# Side-chain substitutions in a nanobody against an MPN domain-containing protein

The target was an MPN domain-containing protein from a *Salegentibacter* species.

Target sequence, possibly one domain of the protein: MVDIKIVIKNALEKLASSLILVHNHPSGNAKPGENDKVQTRLLKEAAALFDISLLDHLIIAGDEYFSFADDGLI

Starting nanobody, numbered sequentially along the chain: QVQLQESGGGLEQPGGSLRLSCATSGVTSPIYLMGWYRQAPGKQRELVATFRSDGTTNYADFVEGRFTISRDNAKNTVYLQMNGLRPEDTAVYYCHALLEEGGGSYLLSYWGQGTQVTVSS

A model of the two together, with the target as the first chain:
């Protein structure tokens, strides 16, 4: 998964308005695990402290994808 | 610093045409997607069109084939050709870009300042 402090540091250095996580599941299962959900929440909360919005988290698994935003998880 | 600068807005009559341009500067990461959004007074910002790095385009239903998004790869500029303009197209149009970071593990989002499009008889 992504290192939250590195993502936030880079977003701040580049003065980005928001971010989207992209995560590949090589197994071919696009459904988020519990760790995916926890990390997504933590990043959203951390980014919000700096007025950076986490707009979505996309999980890519071959021809399938899962969007946290589409499923109301963000 | 990444900057997006829109141009080409203005006043037009119903049925007329405008071509919006969005020039990018300060880009040091791959552009995953560029797009256009619009916001009319009292309304939420809404997607108009997107152009993905693989050449895939997507349009909101209200476009109804009237607008075409395109990209000049040599200039990192995206365009919105707007034909058949209607009064309901009146809005501020914003350029949007998603840039790849962390080897593609996240995307950073950037917005332009917007360009006004006004359609009236």
């Amino acid at each position: 998964m992504v290192d939250i402090k590195i993502v936030i540091k880079n977003a701040l250095e580049k003065l980005a308005s928001s971010l989207i996580l992209v995560h590949n599941h090589p197994s071919g299962n696009a459904k988020p695990g519990e760790n995916d959900k926890v990390q997504t929440r933590l990043l959203k909360e951390a980014a919000a402290l700096f007025d950076i919005s986490l707009l979505d988290h996309l999980i890519i698994a071959g021809d399938e994808y899962f969007s946290f935003a589409d499923d109301g998880l963000i | 610093q990444v900057q997006l600068q829109e141009s080409g807005g203005g006043l037009e009559q119903p049925g007329g045409s405008l071509r919006l341009s969005c020039a990018t500067s300060g880009v040091t990461s791959p552009i995953y997607l560029m797009g256009w959004y619009r916001q009319a007074p009292g309304k939420q910002r809404e997607l108009v069109a997107t152009f993905r790095s693989d050449g895939t385009t997507n349009y909101a239903d209200f476009v109804e084939g009237r607008f075409t998004i395109s990209r000049d790869n040599a200039k990192n500029t995206v365009y919105l050709q707007m034909n058949g303009l209607r009064p309901e197209d009146t809005a501020v149009y914003y350029c949007h870009a998603l840039l790849e970071e962390g080897g593609g593990s996240y995307l950073l989002s950037y917005w332009g300042q917007g360009t006004q499009v006004t359609v009236s008889s």

All structures and binding effects described here came from computation, not from measurement.

## Candidate 1: S109T

The substitution S109T, in the binder's CDR3, was predicted to stabilize the complex greatly. Serine had formed backbone hydrogen bonds with target strand residues S17 and S18, with a further hydrogen bond and packing at S18. Threonine kept these and added a bond to the S18 backbone. Elsewhere, binder L108 gained contact with target N10, while binder L98 lost its packing against target I20.

Threonine retains the hydroxyl, and its β-branched shape favors an extended backbone, which probably suited this strand pairing. The candidate became the running best.

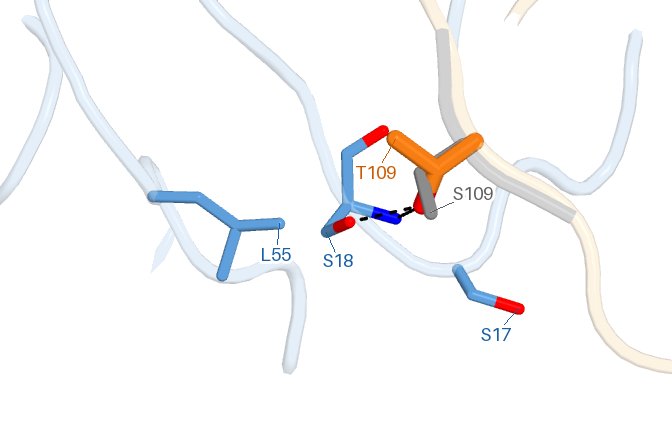
S109T beside target S17, S18 and L55, with the old side chain in gray, the new one in orange and target residues in blue. These views use one predicted model apiece and draw its polar contacts as dashes; the text counts only contacts that most of the models share.

## Candidate 2: T109Y

Placing tyrosine at the same position, T109Y, gave a far poorer predicted binder. No reliable binding arrangement emerged, so new contacts could not be assigned. Tyrosine also carries a hydroxyl, but at the end of a large ring that may not have fitted where threonine lay against target S18. T109 was retained.

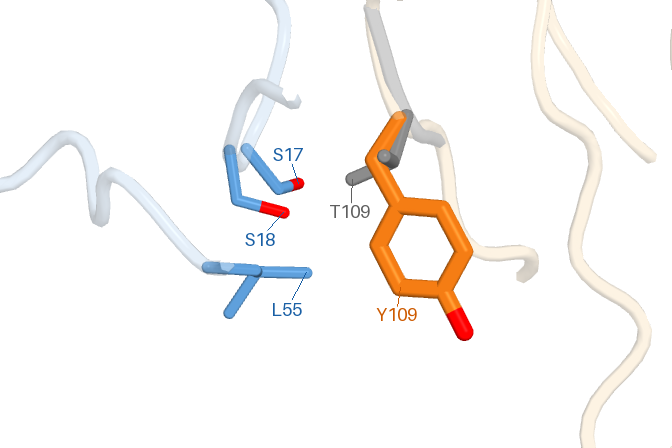
T109Y, shown with target S17, S18 and L55.

## Candidate 3: N58K

In CDR2, N58K left predicted affinity essentially unchanged. Neither asparagine nor the longer, positively charged lysine made a lasting contact with the target, consistent with the neutral result. The substitution was not adopted here.

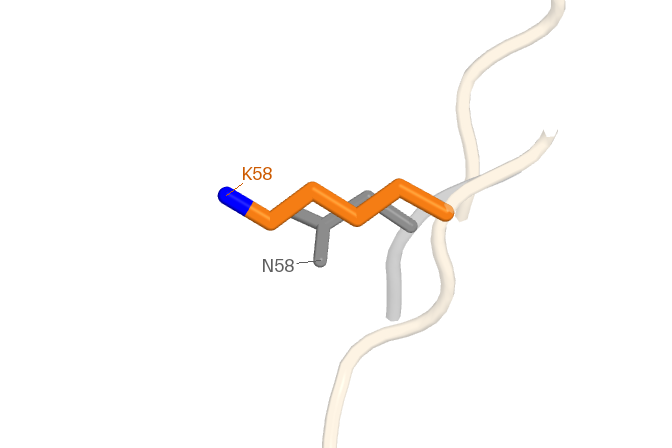
N58K, with no target residue near enough to be drawn.

## Candidate 4: Y106F, L108I and Y110F

Three CDR3 substitutions, Y106F, L108I and Y110F, were together computed to be strongly unfavorable. F106 still lay against target V7 and L21, but only packed against N10, to which tyrosine had hydrogen-bonded. I108 kept leucine's contacts with target A11, K14 and A16 but lost N10. F110 touched target K14 and A16 as tyrosine had.

Poorer engagement of the helix at N10 was a plausible cause, although the individual effects could not be separated. The running best stood.

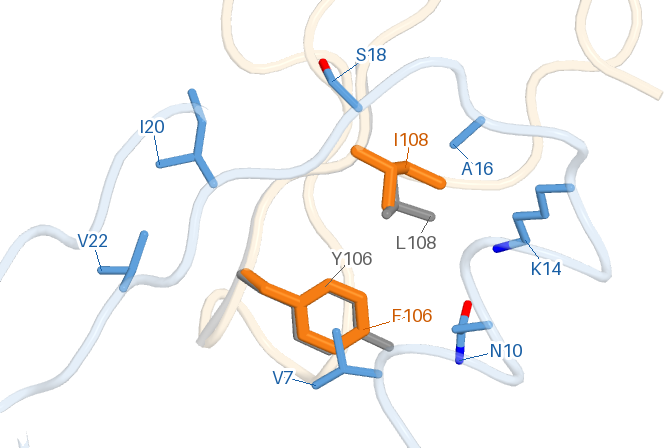
Y106F and L108I among target residues including V7, N10, K14 and A16.

## Candidate 5: E101Y, G104N and T109M

Combining E101Y, G104N and T109M in CDR3 was expected to reduce affinity sharply. The nanobody could not be placed on the target with confidence. E101 had supplied a salt bridge to target K14 and a hydrogen bond to N10, whereas G104 had only grazed target V22. Losing the charge at 101 or the compact hydroxyl side chain at 109 might have been responsible. All three were discarded.

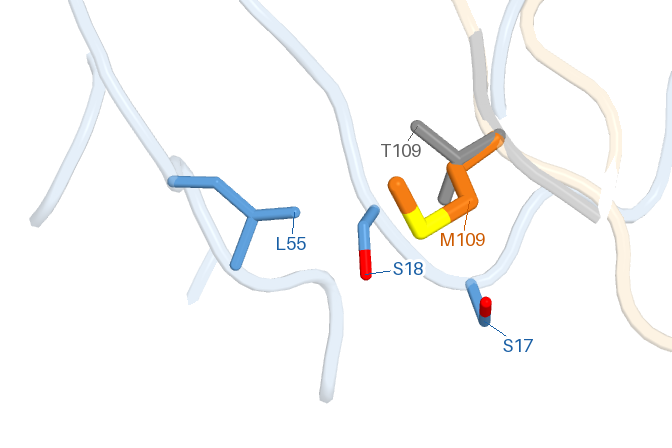
T109M near target S17, S18 and L55.

## Candidate 6: G104F

On its own, G104F was computed to be roughly neutral. Phenylalanine turned glycine's marginal contact with target V22 into hydrophobic packing, and binder L98 regained its contact with target I20. The added contacts brought no clear benefit, for reasons the structure did not reveal, and the running best kept glycine.

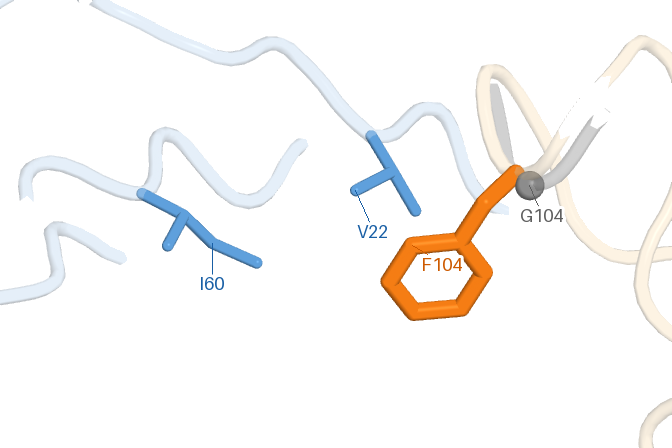
G104F alongside target V22 and I60.

## Candidate 7: E101L, G104V and Y110E

The CDR3 set E101L, G104V and Y110E was predicted to destabilize the complex severely, and no dependable bound structure was obtained. Leucine could not reproduce the salt bridge to target K14, and glutamate put a charge where the Y110 ring had rested on target K14 and A16. Either could have mattered, as could restricting the flexible glycine position with valine. The set was rejected.

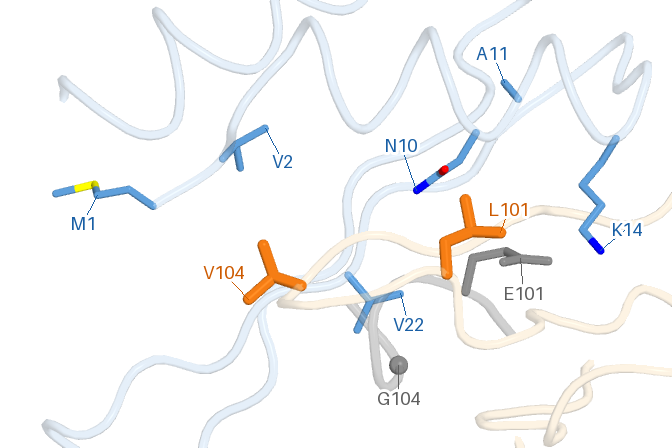
E101L and G104V with target residues including N10, K14 and V22.

## Candidate 8: Y110V

The single substitution Y110V produced a poorer predicted binder. Valine still touched target A16 but no longer reached K14, which the binder's framework residue V2 now contacted. Binder E101 also lost its hydrogen bond to target N10. The larger tyrosine seemed better able to cover this junction of helix and loop, and it remained in the running best.

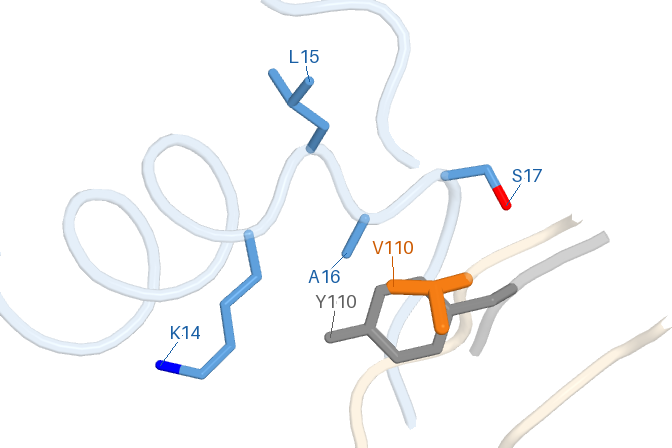
Y110V next to target K14, L15, A16 and S17.

## Candidate 9: L33I, L98G and G104F

Together, L33I in CDR1 and L98G and G104F in CDR3 were expected to enhance affinity. Position 33 had no persistent target contact before or after, and G98 gave up only a glancing contact with target I20. F104 packed against both V22 and I60 on the target's strands. Binder Y110 gained a hydrogen bond to the backbone of target K14, while T109 lost its extra bond to the S18 backbone.

Because G104F alone had been neutral, the gain apparently required at least one companion substitution, perhaps through a repositioning of CDR3. All three entered the running best.

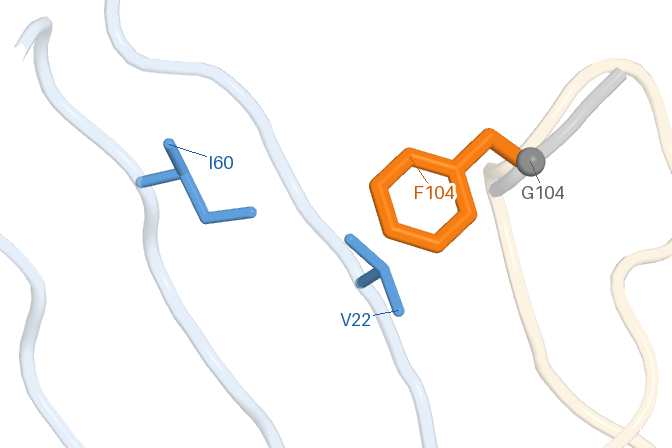
G104F, shown with target V22 and I60.

## Candidate 10: E101I, F104M and Y110L

With E101I, F104M and Y110L in CDR3, the nanobody became a much poorer predicted binder. Its position on the target was uncertain. The substitutions removed the charge paired with target K14, the ring covering V22 and I60, and the tyrosine bonded to the K14 backbone. Hydrophobic character alone apparently could not replace this combination, and the running best was unchanged.

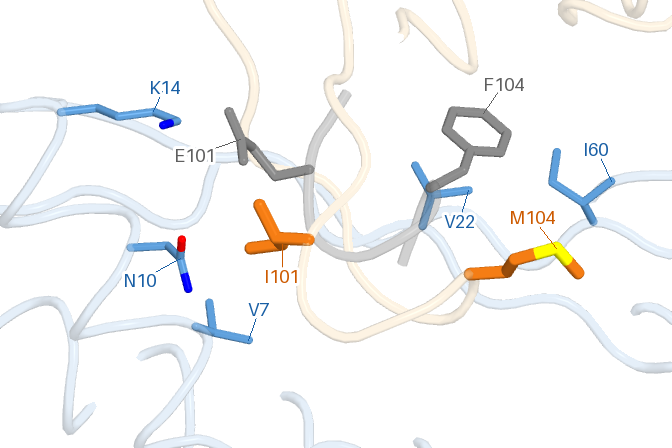
E101I and F104M near target N10, K14, V22 and I60.

## Candidate 11: L108W, T109V and Y110W

The consecutive substitutions L108W, T109V and Y110W were computed to be highly unfavorable. No trustworthy model of the complex resulted. Tryptophan may have crowded the space that L108 occupied among target N10, A11, K14 and A16, or fitted poorly at 110. Valine resembled threonine in shape but had no hydroxyl to offer target S18. None was carried forward.

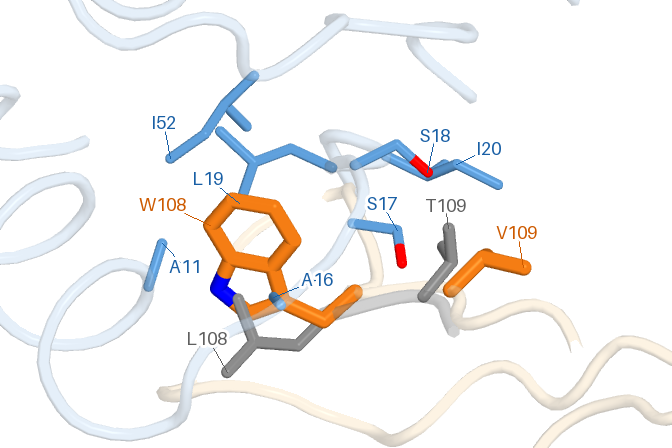
T109V and L108W laid onto the earlier design's pose, with target residues including A11, A16, S18 and I20.

## Candidate 12: E100R, F104G and T109A

Introducing E100R, F104G and T109A into CDR3 was expected to reduce affinity greatly. Neither residue at 100 engaged the target consistently. Glycine at 104 lost target I60 and scarcely reached V22. Alanine at 109 stayed bonded to target S18 but lost the backbone pairing with S17 and the packing against L19 and I20. Trimming both ends of the paired segment probably explained the decline, and the candidate was set aside.

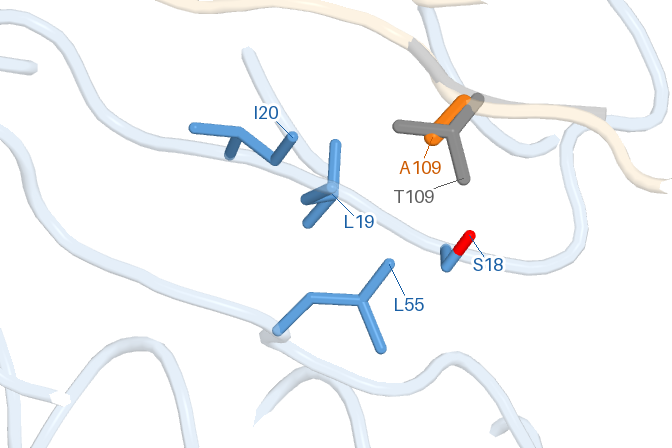
T109A beside target S18, L19, I20 and L55.

## Candidate 13: Y106N, L108V and T109P

Y106N, L108V and T109P were jointly predicted to destabilize the complex markedly, leaving no well-defined binding mode. The first two shortened side chains that had reached the target helix between V7 and K14. Proline lacks a backbone amide hydrogen and fits poorly within strands, so it may have disrupted pairing with target S17 and S18. The running best was kept.

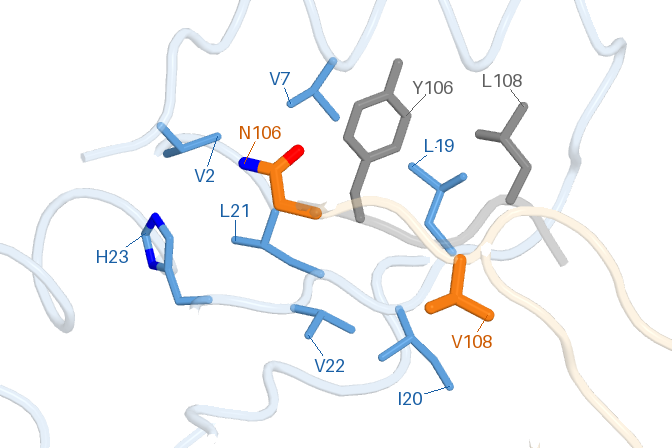
Y106N and L108V with target residues including V7, L19, I20 and L21.

## Candidate 14: S105T

The CDR3 substitution S105T made no appreciable difference to predicted binding. Both residues formed a backbone hydrogen bond with target V22. Since that contact used main-chain atoms, an extra methyl group presumably had little to add. Serine stayed in the running best.

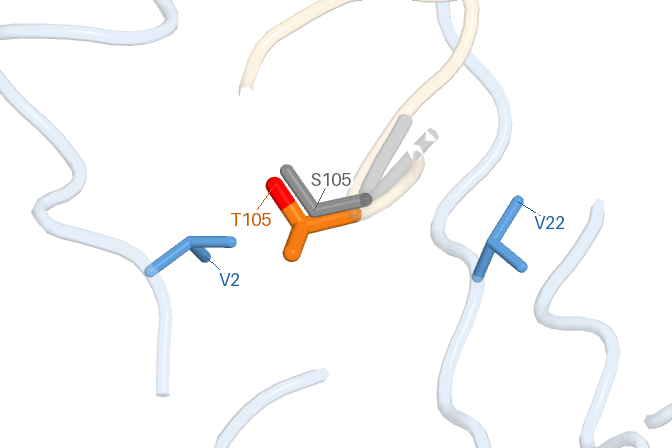
S105T near target V2 and V22.

## Candidate 15: F104G, L107Y and T109A

A candidate carrying F104G, L107Y and T109A was a far poorer predicted binder. Y107 preserved leucine's backbone bond to target I20 and its packing against I20 and V22. However, G104 surrendered the ring's packing on target V22 and I60, A109 lost a hydrogen bond to target S18 and contact with L19 and I20, and binder Y110 lost its bond to target K14. The cost could not be assigned to any one substitution, and all were dropped.

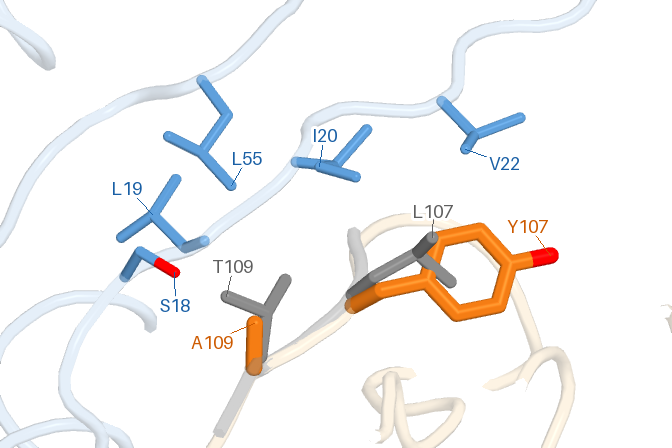
T109A and L107Y alongside target S18, L19, I20 and V22.

## Candidate 16: Y106H

Exchanging one ring for another, Y106H, was computed to be unfavorable. Histidine retained the packing against target V7 and L21 and the hydrogen bond to N10, but binder E101 lost its own bond to N10. The smaller, more polar ring may have filled the site less well or disturbed the neighboring polar contacts. Y106 was retained.

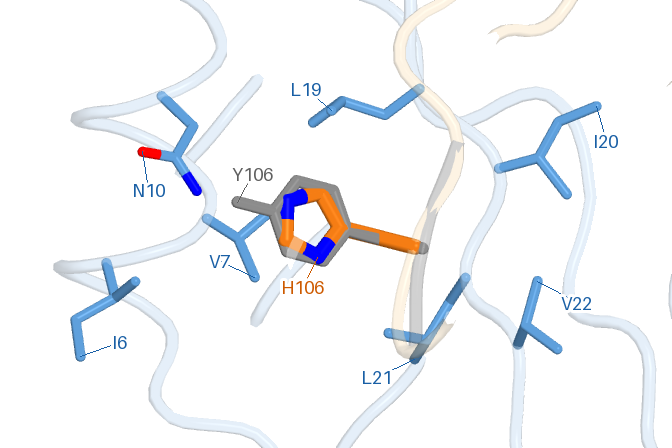
Y106H among target residues including V7, N10 and L21.

## Candidate 17: Y106M, L107S and L108E

Changing the middle of the paired segment with Y106M, L107S and L108E was expected to reduce affinity drastically. No convincing complex was found. Methionine lacked tyrosine's hydroxyl, serine offered little to the nonpolar target residues I20 and V22, and glutamate brought a charge to the position facing target A11 and A16. Lost hydrophobic packing was a likely contributor, and the set was not kept.

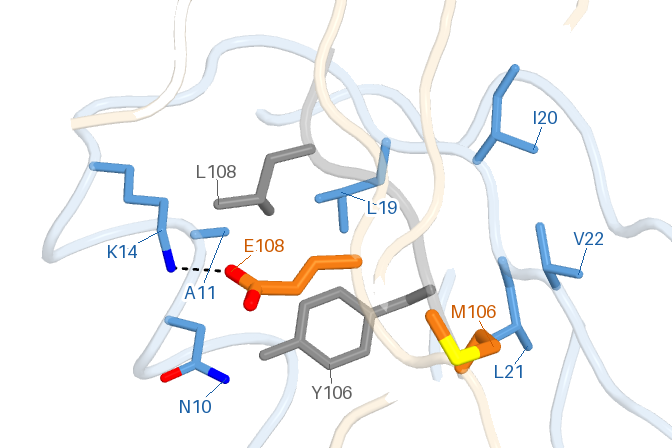
Y106M and L108E near target N10, A11, K14 and L21.

## Candidate 18: L107Y

Tested alone, L107Y was predicted to destabilize the complex strongly. Tyrosine again maintained the backbone bond to target I20 and the contacts with I20 and V22. The losses lay elsewhere: binder F104 no longer packed against target V22 or I60, and Y110 lost its bond to the target K14 backbone. The bulkier ring may have displaced F104 from their shared surface at V22, illustrating how a residue can keep its own contacts at a neighbor's expense. Leucine stayed.

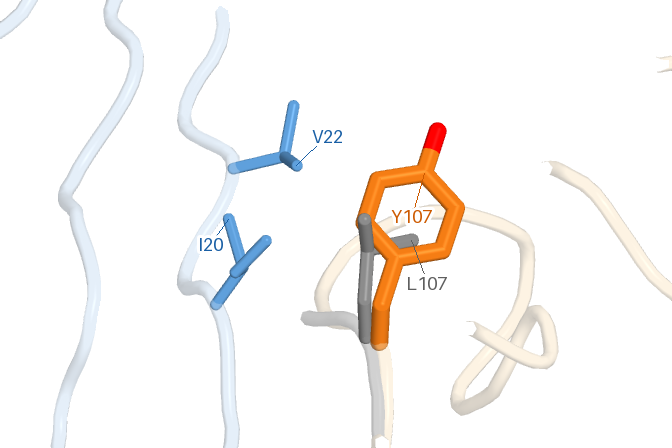
L107Y, shown with target I20 and V22.

## Candidate 19: R52Y, N58K and S105T

The combination of R52Y and N58K in CDR2 with S105T in CDR3 was computed to be favorable. Neither CDR2 position had previously held a steady target contact. Now K58 formed a salt bridge with target D70, and Y52 lightly brushed target Y65. T105 kept the backbone bond to target V22, while binder E101 lost its packing against K14 but retained the salt bridge.

N58K and S105T had each been neutral when tried alone. Replacing arginine may have helped K58 approach D70, but R52Y was never isolated, so the credit belonged to the set. It became the running best.

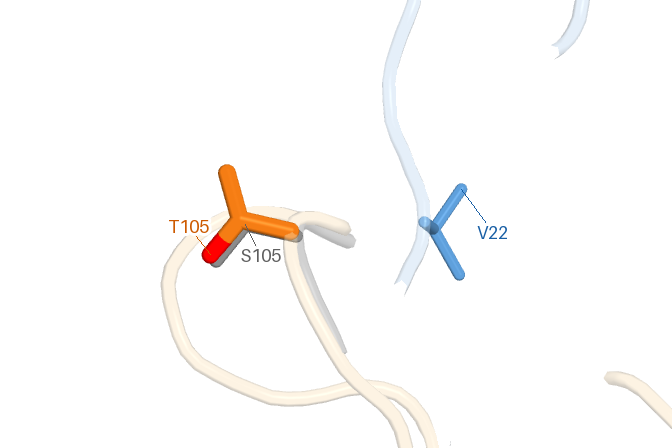
S105T beside target V22.

## The resulting design

Candidate 19 was the best overall and a far better predicted binder than the starting nanobody, with a confidently modelled interface. It carried L33I, R52Y, N58K, L98G, G104F, S105T and S109T.

Final sequence: QVQLQESGGGLEQPGGSLRLSCATSGVTSPIYIMGWYRQAPGKQRELVATFYSDGTTKYADFVEGRFTISRDNAKNTVYLQMNGLRPEDTAVYYCHAGLEEGGFTYLLTYWGQGTQVTVSS

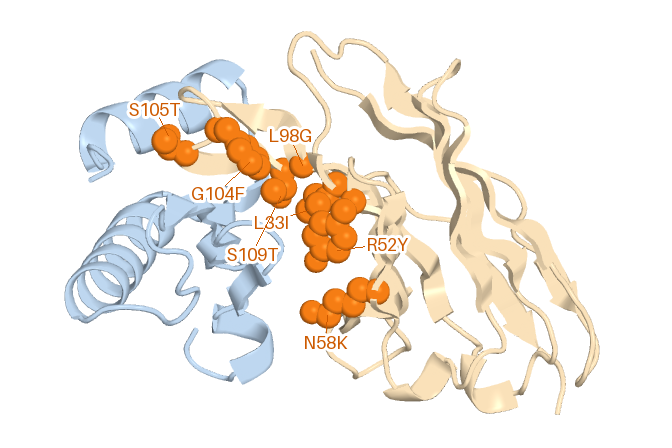
The whole final complex, with the target in pale blue, the binder in pale orange and side chains that differ from the start as orange spheres.

## What the predictions favored

The predictions favored an extended CDR3 whose backbone at 105, 107 and 109 paired with the target strand from S17 to V22. Threonine at 109, small and hydroxyl-bearing, gave the only gain traceable to a single substitution, whereas 105 accepted serine or threonine. Leucine at 107 and phenylalanine at 104 covered the hydrophobic target residues I20, V22 and I60, although F104 was favorable only alongside L33I and L98G.

Facing the target helix and adjoining loop, the preferred binder residues were glutamate at 101 for target K14 and N10, leucine at 108 for packing, and tyrosines at 106 and 110 for both packing and hydrogen bonds. At the periphery, lysine at 58 paired with target D70 in the context of Y52 and T105, and framework residues Q1 and W111 touched target L15 and S17, respectively.

The clearest choices to avoid were tyrosine at 107 or 109, histidine at 106 and valine at 110. Every combination that removed the charge at 101 or replaced L108 was also computed to be strongly unfavorable, though neither change was tested alone.